# Editing a nanobody against a Bacteroidota acyl carrier protein

A lone lysine stands among aspartates, glutamates and a few oily side chains on one patch of a Bacteroidota acyl carrier protein, the target of this nanobody design. Everything said here about structures and binding comes from computed predictions, with nothing measured.

Target sequence: MDNKKLKETIISVVEDFFEDELEIEFDKSVTDCKLFGGDGPLDSMSLVTLLVNLEEVIEDEFNISLVLANEKAMSRRTSPFSRLNYLIDFILEEIQNSNEK

Starting nanobody: QVQLVESGGGLVQAGGSLRLSCAASGRTSSINIVGWFRQAQGKEREFVATIILSDGTRYYTNSVKGRFTISRDDATNTVYLQMNSLKPEDTAIYYCAADTDGSTPPSLSEQAYNYWGQGTQVTVSS

Structure prediction before any mutation:
């Protein structure tokens, strides 16, 4: 598994989603952008759409089947969907757990 | 209470530049985010740019990509919108808005902002 390529793919999907669905650009000079919750740009509907897009692209490019909006994510004290870096870490963790089963 | 006053609007030729200022007064330490919105005649008010004051994260509507820059000066409690390469379709009343609540809808939504300025007119002639 090439984690660098996976991370780049996730960032590209998020960036395309911001441009295509939200019709916004975020400032790439900020190393960690907010996503869902608080003062972030996503609402519940747009979050679900983003997660479905990520699931599809990851399956298509890496042949890995994931369900990102799962009970483990919902039970976490710190939401993995609140910031881009948290989301990336969560996806890497889910892929690693899937490989161990 | 927070008061917001916009300034810097005016008439400019296409391709020109303007810098809008949003001066905040009152309980300014409670401000979490500052946004710029605009309303062209006969149109709904639309999101332009926002800055999250805690970490400097910025978002822009796509139509201003690469042309507008939002920034802040903490020493003067002022947020700026630098507008370059202006086009006739940028003609609008520009509003500054602030959120002090922190538990509001997404920052791209007007509903996220509980304080508003009175607006400043920007007119871009072709």
């Amino acid at each position: 598994m090439d984690n660098k390529k996976l991370k780049e793919t996730i960032i590209s999907v998020v960036e395309d989603f911001f441009e295509d669905e939200l019709e916004i650009e975020f400032d790439k000079s900020v190393t960690d952008c907010k996503l869902f919750g608080g003062d972030g740009p996503l609402d519940s509907m747009s979050l679900v759409t983003l997660l479905v897009n990520l699931e599809e692209v990851i399956e298509d490019e890496f042949n890995i089947s994931l369900v990102l909006a799962n009970e483990k994510a919902m039970s976490r004290r710190t939401s993995p969907f609140s910031r881009l870096n948290y989301l990336i870490d969560f996806i890497l963790e889910e892929i690693q757990n899937s490989n161990e089963k | 209470q927070v008061q917001l006053v916009e300034s810097g609007g005016g008439l400019v030729q296409a391709g020109g530049s303007l810098r809008l200022s949003c001066a905040a007064s009152g309980r300014t330490s409670s401000i979490n985010i500052v946004g710029w919105f605009r309303q062209a005649q006969g149109k709904e008010r639309e999101f332009v740019a926002t800055i999250i004051l805690s970490d400097g994260t910025r978002y822009y509507t796509n139509s201003v990509k690469g042309r507008f820059t939002i920034s802040r000066d903490d020493a003067t409690n002022t947020v700026y919108l630098q507008m370059n390469s202006l086009k006739p379709e940028d003609t609008a009343i520009y509003y500054c808005a602030a959120d002090t609540d922190g538990s509001t809808p997404p920052s791209l939504s007007e509903q996220a902002y509980n304080y508003w300025g009175q607006g400043t007119q920007v007119t871009v002639s072709s």

Residues are numbered sequentially along each chain, not by an antibody scheme. Each variant was compared with the parent sequence, the best nanobody up to that point. The starting design had no reliably predicted position on the target.

## 1. Arg58Tyr + Tyr59Asn

This pair of edits was predicted to be deleterious. It removed a positive charge from the binding loop CDR2 and shifted an aromatic ring one position along. Neither parent nor variant docked convincingly, so contacts could not explain the decline.

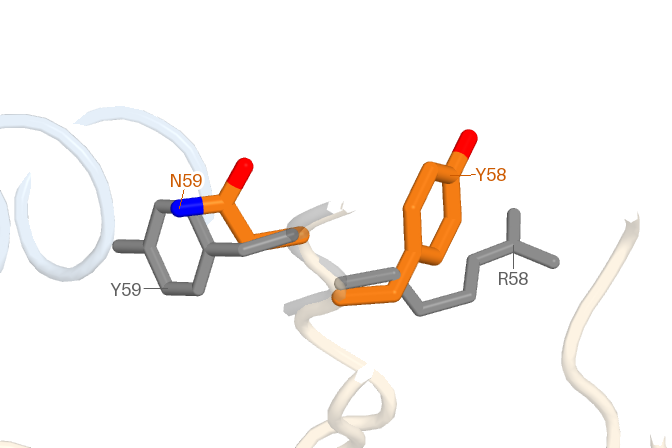
Arg58Tyr + Tyr59Asn, old binder overlaid on the new pose, with old side chains gray, new ones orange and no target residue (blue in these close-ups) near enough to draw. Dashes in these pictures mark polar contacts in a single prediction; only those that persist from model to model count as bonds in the text.

## 2. Tyr59Gln + Ser107Asp

Predicted binding diminished with Tyr59Gln + Ser107Asp. CDR2 lost a ring and CDR3 gained an acid. Negative charge might be unwelcome near an acidic target, but the placement remained too uncertain to tell.

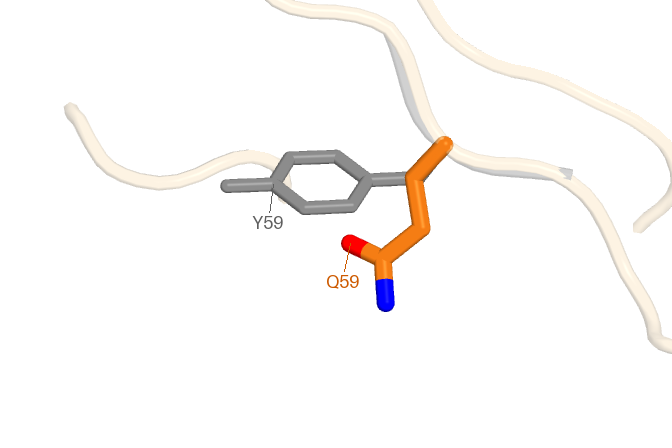
Tyr59Gln, old binder overlaid on the new pose, with no target residue in range.

## 3. Ser107Gly + Leu108Ile

These CDR3 edits were predicted to diminish binding. Glycine loosens a backbone, while isoleucine moves leucine's branch closer to it. No dependable pose emerged to separate their effects.

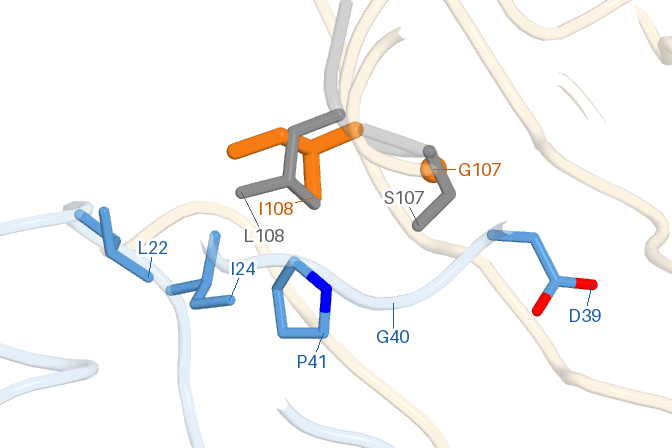
Ser107Gly + Leu108Ile with target Leu22, Ile24, Asp39, Gly40 and Pro41.

## 4. Ile33Thr + Tyr59Leu + Leu108Phe

The prediction for this trio was deleterious. CDR1 became more polar, CDR2 lost a ring and CDR3 gained one, but the nanobody still found no settled position.

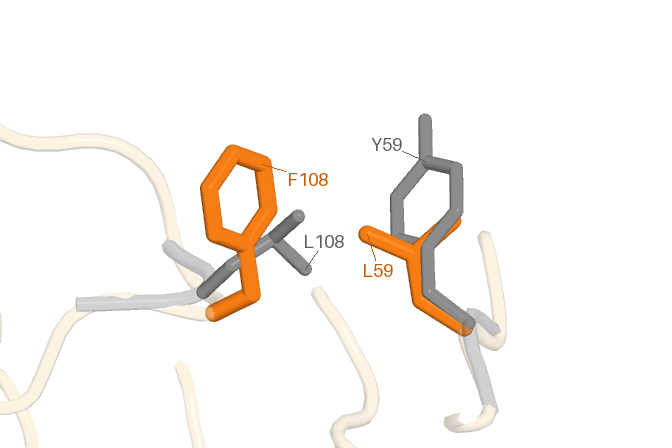
Tyr59Leu and Leu108Phe, old binder overlaid on the new pose, with no target residue nearby.

## 5. Asp55Ile + Gly56Pro

Asp55Ile + Gly56Pro was predicted to be deleterious. Aspartate and glycine often support tight turns, so replacing both may have strained CDR2, although no trustworthy complex was available to show it.

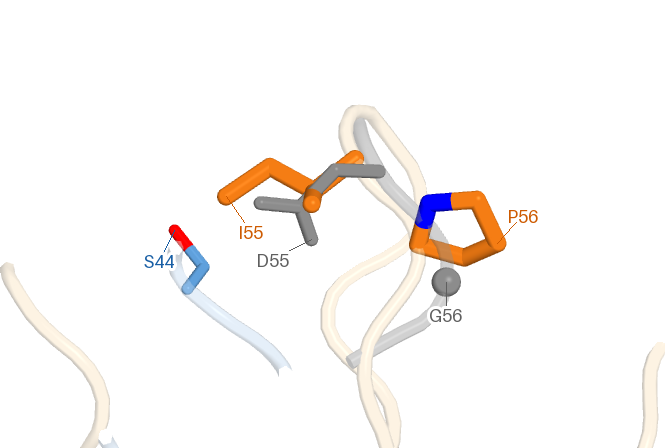
Asp55Ile + Gly56Pro, old binder overlaid on the new pose, with target Ser44.

## 6. Arg58Lys + Tyr59His

Together, these edits were predicted to diminish binding. Both were fairly conservative, keeping a positive charge and a ring in CDR2. The docking stayed uncertain and offered no explanation.

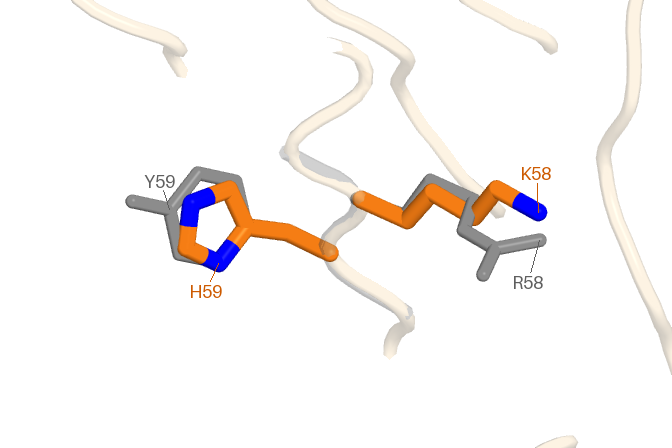
Arg58Lys + Tyr59His, old binder overlaid on the new pose, with no target residue close enough to show.

## 7. Pro106Leu + Ser107Arg + Leu108Gln

Rewriting these three CDR3 residues was predicted to be deleterious. Arginine might seem a natural partner for an acidic surface, but adding it while giving up a rigid proline and an oily leucine produced no credible pose.

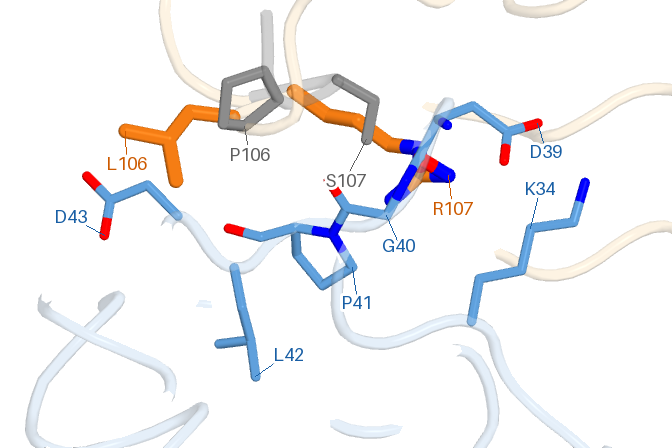
Ser107Arg and Pro106Leu with target Lys34 and Asp39 through Asp43.

## 8. Asp55Tyr + Thr104Tyr + Pro105Gly

Binding was predicted to diminish with this combination. It gave CDR2 and CDR3 a large ring each and made CDR3 more flexible, without establishing a clear interface.

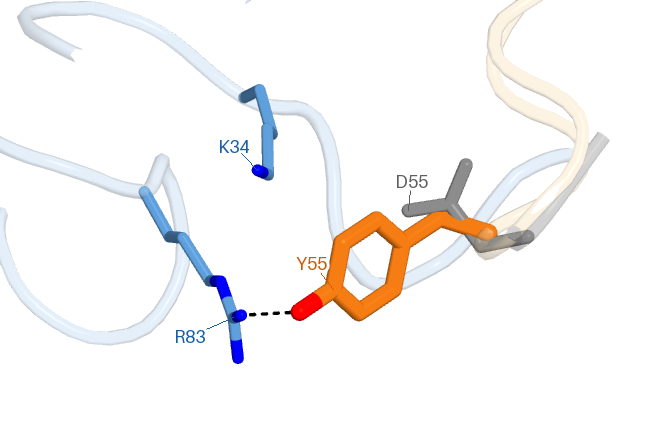
Asp55Tyr with target Lys34 and Arg83.

## 9. Ile52Val + Pro105Ser + Leu108Asp

These edits were predicted to be deleterious. All three took nonpolar surface away from CDR2 or CDR3, but with the binder's position unresolved, no particular contact could be blamed. The starting nanobody remained the parent sequence.

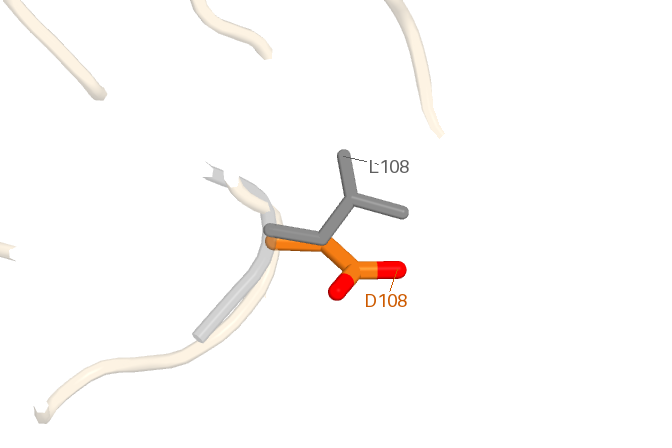
Leu108Asp, old binder overlaid on the new pose, with no target residue within reach.

## 10. Thr57Tyr + Leu108Ile

This pair was predicted to be beneficial, and both edits entered the parent sequence. A credible pose appeared. In CDR2, Tyr57 lay against target Val30, Asp32, Cys33 and Lys34 and hydrogen-bonded to target Arg83. In CDR3, Ile108 met target Ile24.

Tyrosine reaches much farther than threonine and offers both a flat packing face and a polar tip, which plausibly suited this mixed surface. Ile108 supplied a simple hydrophobic match. Leu108Ile had not rescued variant 3, which hints at a role for the tyrosine, but neither edit was tested alone.

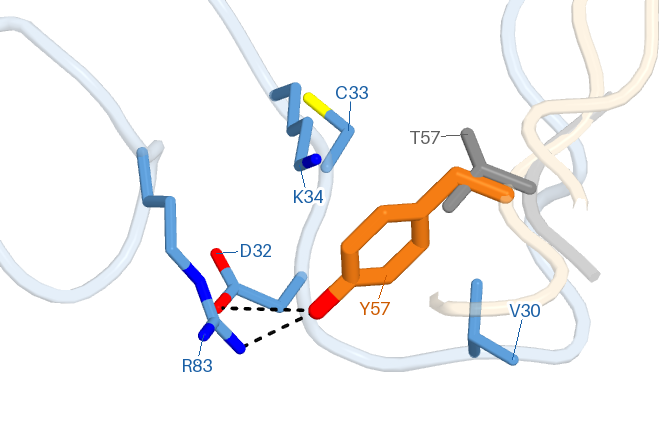
Thr57Tyr with target Val30, Asp32, Cys33, Lys34 and Arg83.

## 11. Ile33Gln + Tyr57Leu

Ile33Gln + Tyr57Leu was predicted to be strongly deleterious. In the parent sequence, Ile33 rested against target Asp39, while Tyr57 covered the stretch around target Lys34. The variant lost its defined pose. Leucine has neither tyrosine's flat ring nor its hydroxyl, a likely handicap, though the CDR1 edit may have contributed.

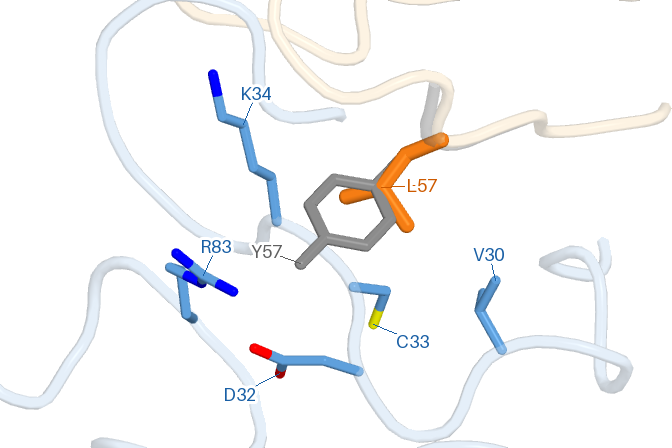
Tyr57Leu, overlaid on the earlier design's pose, with target Val30, Asp32, Cys33, Lys34 and Arg83.

## 12. Arg58Pro + Gly102Ile + Ile108Thr

Predicted binding diminished sharply with these edits. Arg58 had formed a salt bridge and a backbone hydrogen bond with target Asp27, and proline has neither a charge nor a backbone NH. In CDR3, isoleucine added bulk where Gly102 had grazed target Asp39, and threonine made the partner of target Ile24 smaller and more polar. Any of these could have unsettled the pose, which became unreliable.

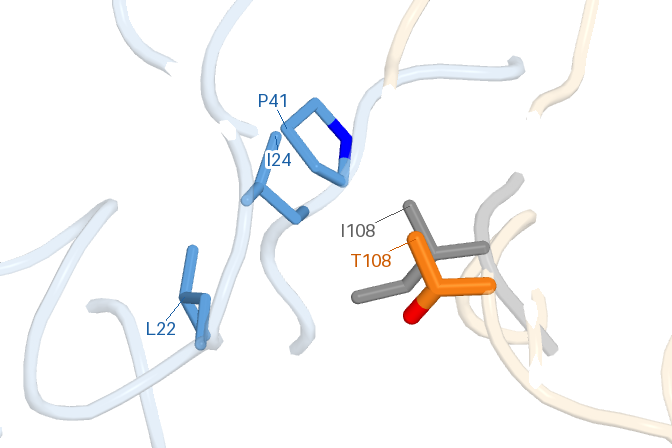
Ile108Thr with target Leu22, Ile24 and Pro41.

## 13. Asn32His + Ser107Pro

These two edits were predicted to boost binding greatly and were carried forward. In CDR1, Asn32 had only brushed target Asp39, whereas His32 packed against it and formed a hydrogen bond. In CDR3, Pro107 gave up serine's hydrogen bonds to the backbone of target Asp39 and Gly40 and leaned on Asp39 instead.

The binder's Tyr59 also gained a hydrogen bond to the Asp39 backbone. Meanwhile, its Ile33, Ile52 and Tyr57 lost packing against target Asp39, Lys34 and Val30, respectively. Consecutive prolines at 106 and 107 may have stiffened CDR3 in a fitting shape, although the credit belongs to the pair of edits.

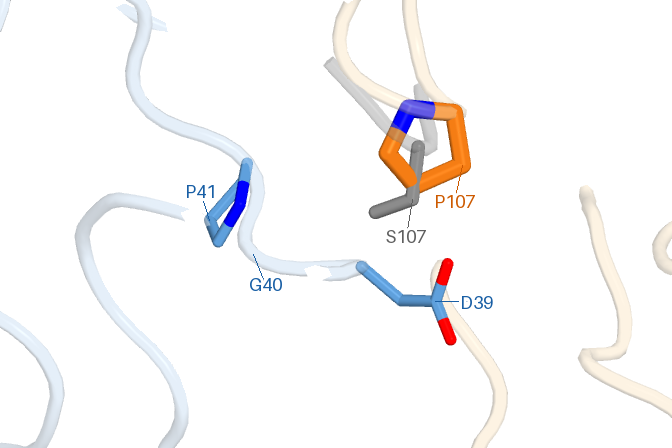
Ser107Pro with target Asp39, Gly40 and Pro41.

## 14. Ile33Ala + Ser109Lys + Glu110Pro

The prediction for this trio was beneficial, making it the new parent sequence. Contacts did not explain the gain. Ala33 lost isoleucine's faint touch on target Asp39, and CDR3 positions 109 and 110 made no lasting contact before or after. His32 even lost its hydrogen bond and packing with Asp39, suggesting that these were dispensable. Adding a lysine and removing a glutamate made the binder more positive, which might have helped at long range against an acidic target.

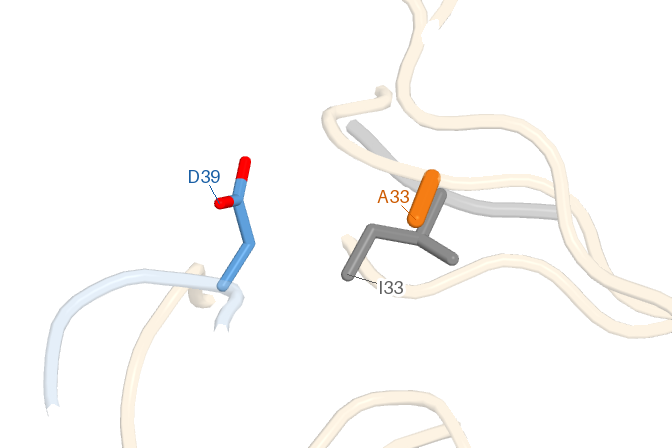
Ile33Ala with target Asp39.

## 15. Asp55Tyr + Tyr59Asp

This CDR2 pair was predicted to be highly deleterious. Asp55 had formed a salt bridge with target Lys34, despite lying near the like charge of target Asp39. Tyr59 had hydrogen-bonded to the Asp39 backbone and packed against target Pro41. The edits removed the lysine's charged partner and put an acid where the ring had faced an acidic loop, probably explaining why the docking became uncertain.

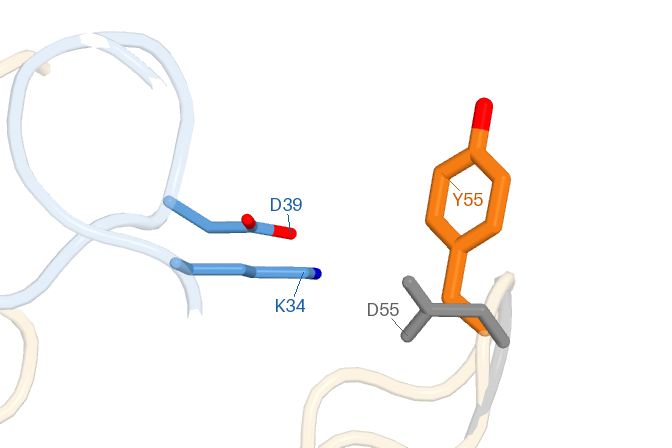
Asp55Tyr, overlaid on the earlier design's pose, with target Lys34 and Asp39.

## 16. Tyr57Ser + Pro106Leu + Pro107Asn

A steep drop in binding was predicted for these edits. Tyr57 had packed against target Lys34 and hydrogen-bonded to its backbone, Pro106 had rested on target Pro41 and Asp43, and Pro107 on target Asp39. No convincing pose survived. Serine was probably too short to stand in for tyrosine, and losing both prolines may have loosened CDR3.

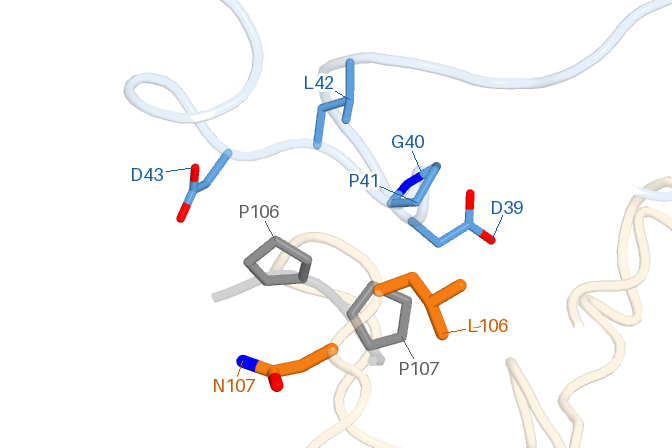
Pro106Leu and Pro107Asn with target Asp39 through Asp43.

## 17. Tyr57Ser + Pro107Asn

These two edits, with Pro106 left intact, were also predicted to diminish binding severely. The pose was again unresolved, so Pro106Leu was not needed for a collapse. Removing the ring beside target Lys34 and the proline against target Asp39 was enough, though their separate costs remained unknown.

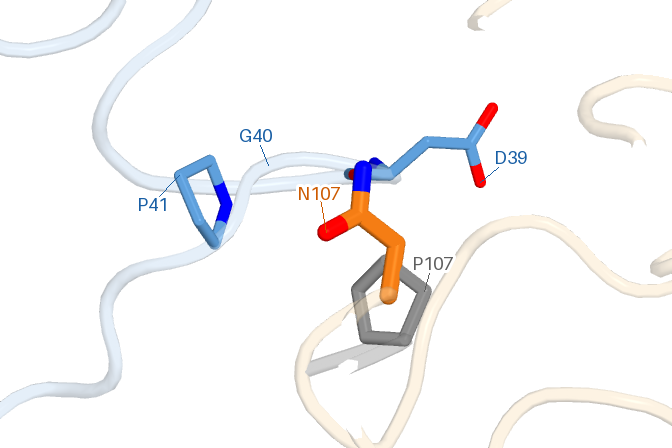
Pro107Asn with target Asp39, Gly40 and Pro41.

## 18. Ile52Phe + Asp55Glu + Tyr57Met

This CDR2 combination was predicted to be strongly deleterious. Ile52 had packed against target Asp39, while Asp55 and Tyr57 held target Lys34. Phenylalanine and glutamate may have crowded that corner, and flexible methionine lacks tyrosine's ring and hydroxyl. As with leucine and serine at position 57, the variant had no reliable placement.

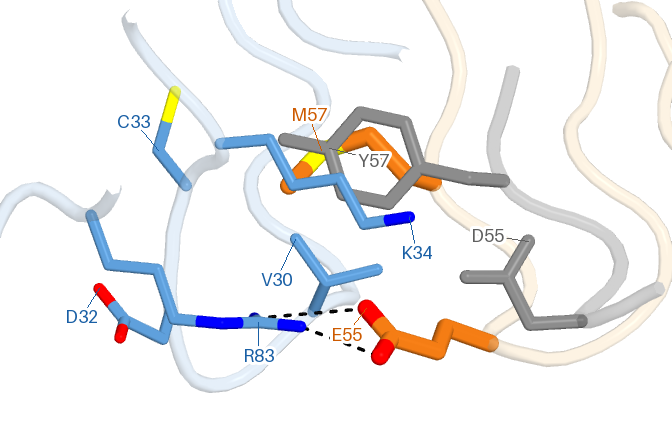
Tyr57Met and Asp55Glu with target Val30, Asp32, Cys33, Lys34 and Arg83.

## 19. Asp55Glu + Tyr59Ile

Asp55Glu + Tyr59Ile was predicted to diminish binding greatly, although a pose persisted. The longer Glu55 kept the salt bridge with target Lys34 and added one with target Arg83, still close to the negative Asp39. Ile59 touched target Ile24, but lost tyrosine's hydrogen bond to the Asp39 backbone and its packing on target Pro41. The extra salt bridge apparently did not compensate for that loss, though glutamate may have carried its own cost.

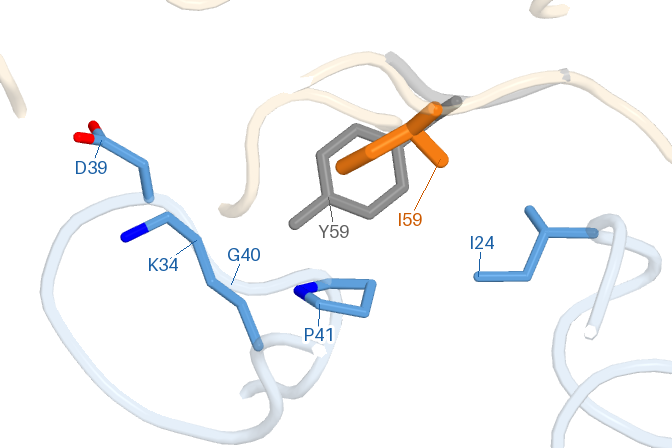
Tyr59Ile with target Ile24, Lys34, Asp39, Gly40 and Pro41.

## The best design and what this target wants

Variant 14 was the best overall, with a confidently modelled interface and predicted binding far above that of the start. It carried Asn32His + Ile33Ala + Thr57Tyr + Ser107Pro + Leu108Ile + Ser109Lys + Glu110Pro.

Final nanobody: QVQLVESGGGLVQAGGSLRLSCAASGRTSSIHAVGWFRQAQGKEREFVATIILSDGYRYYTNSVKGRFTISRDDATNTVYLQMNSLKPEDTAIYYCAADTDGSTPPPIKPQAYNYWGQGTQVTVSS

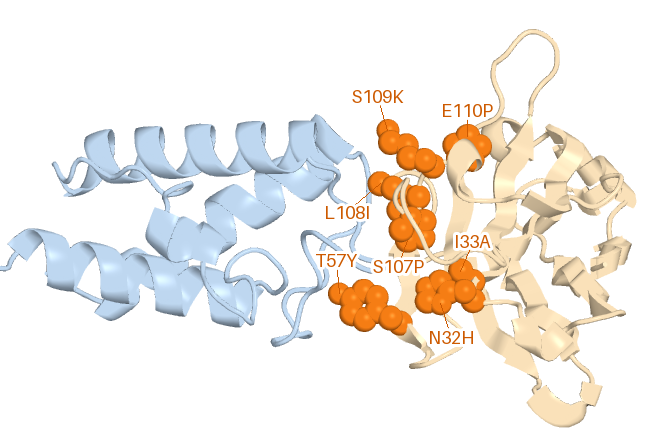
The final complex, target pale blue and binder pale orange, with side chains that differ from the start as orange spheres.

In CDR2, the predictions favor a short acid at 55 and a tyrosine at 57 to hold target Lys34. They also favor a tyrosine at 59, reaching target Pro41 and the Asp39 backbone, and a compact hydrophobic Ile52 against Asp39. In CDR3, they favor rigid prolines at 106 and 107 along the target's Asp39 to Asp43 loop, followed by an oily Ile108 against target Ile24 and Pro41.

The unedited framework also contributed to the modelled interface. Its Phe47 packed against target Ile24, its Tyr60, Thr61 and Asn62 hydrogen-bonded to the backbone at target Glu19, Glu23 and Glu25, and its Lys65 formed a salt bridge with Glu19.

The predictions argue against replacing either tyrosine, removing the paired prolines or putting a polar residue at 108. Since edits always came in groups, these preferences are inferences, best supported where different substitutions repeatedly fared poorly, as at 57 and 59.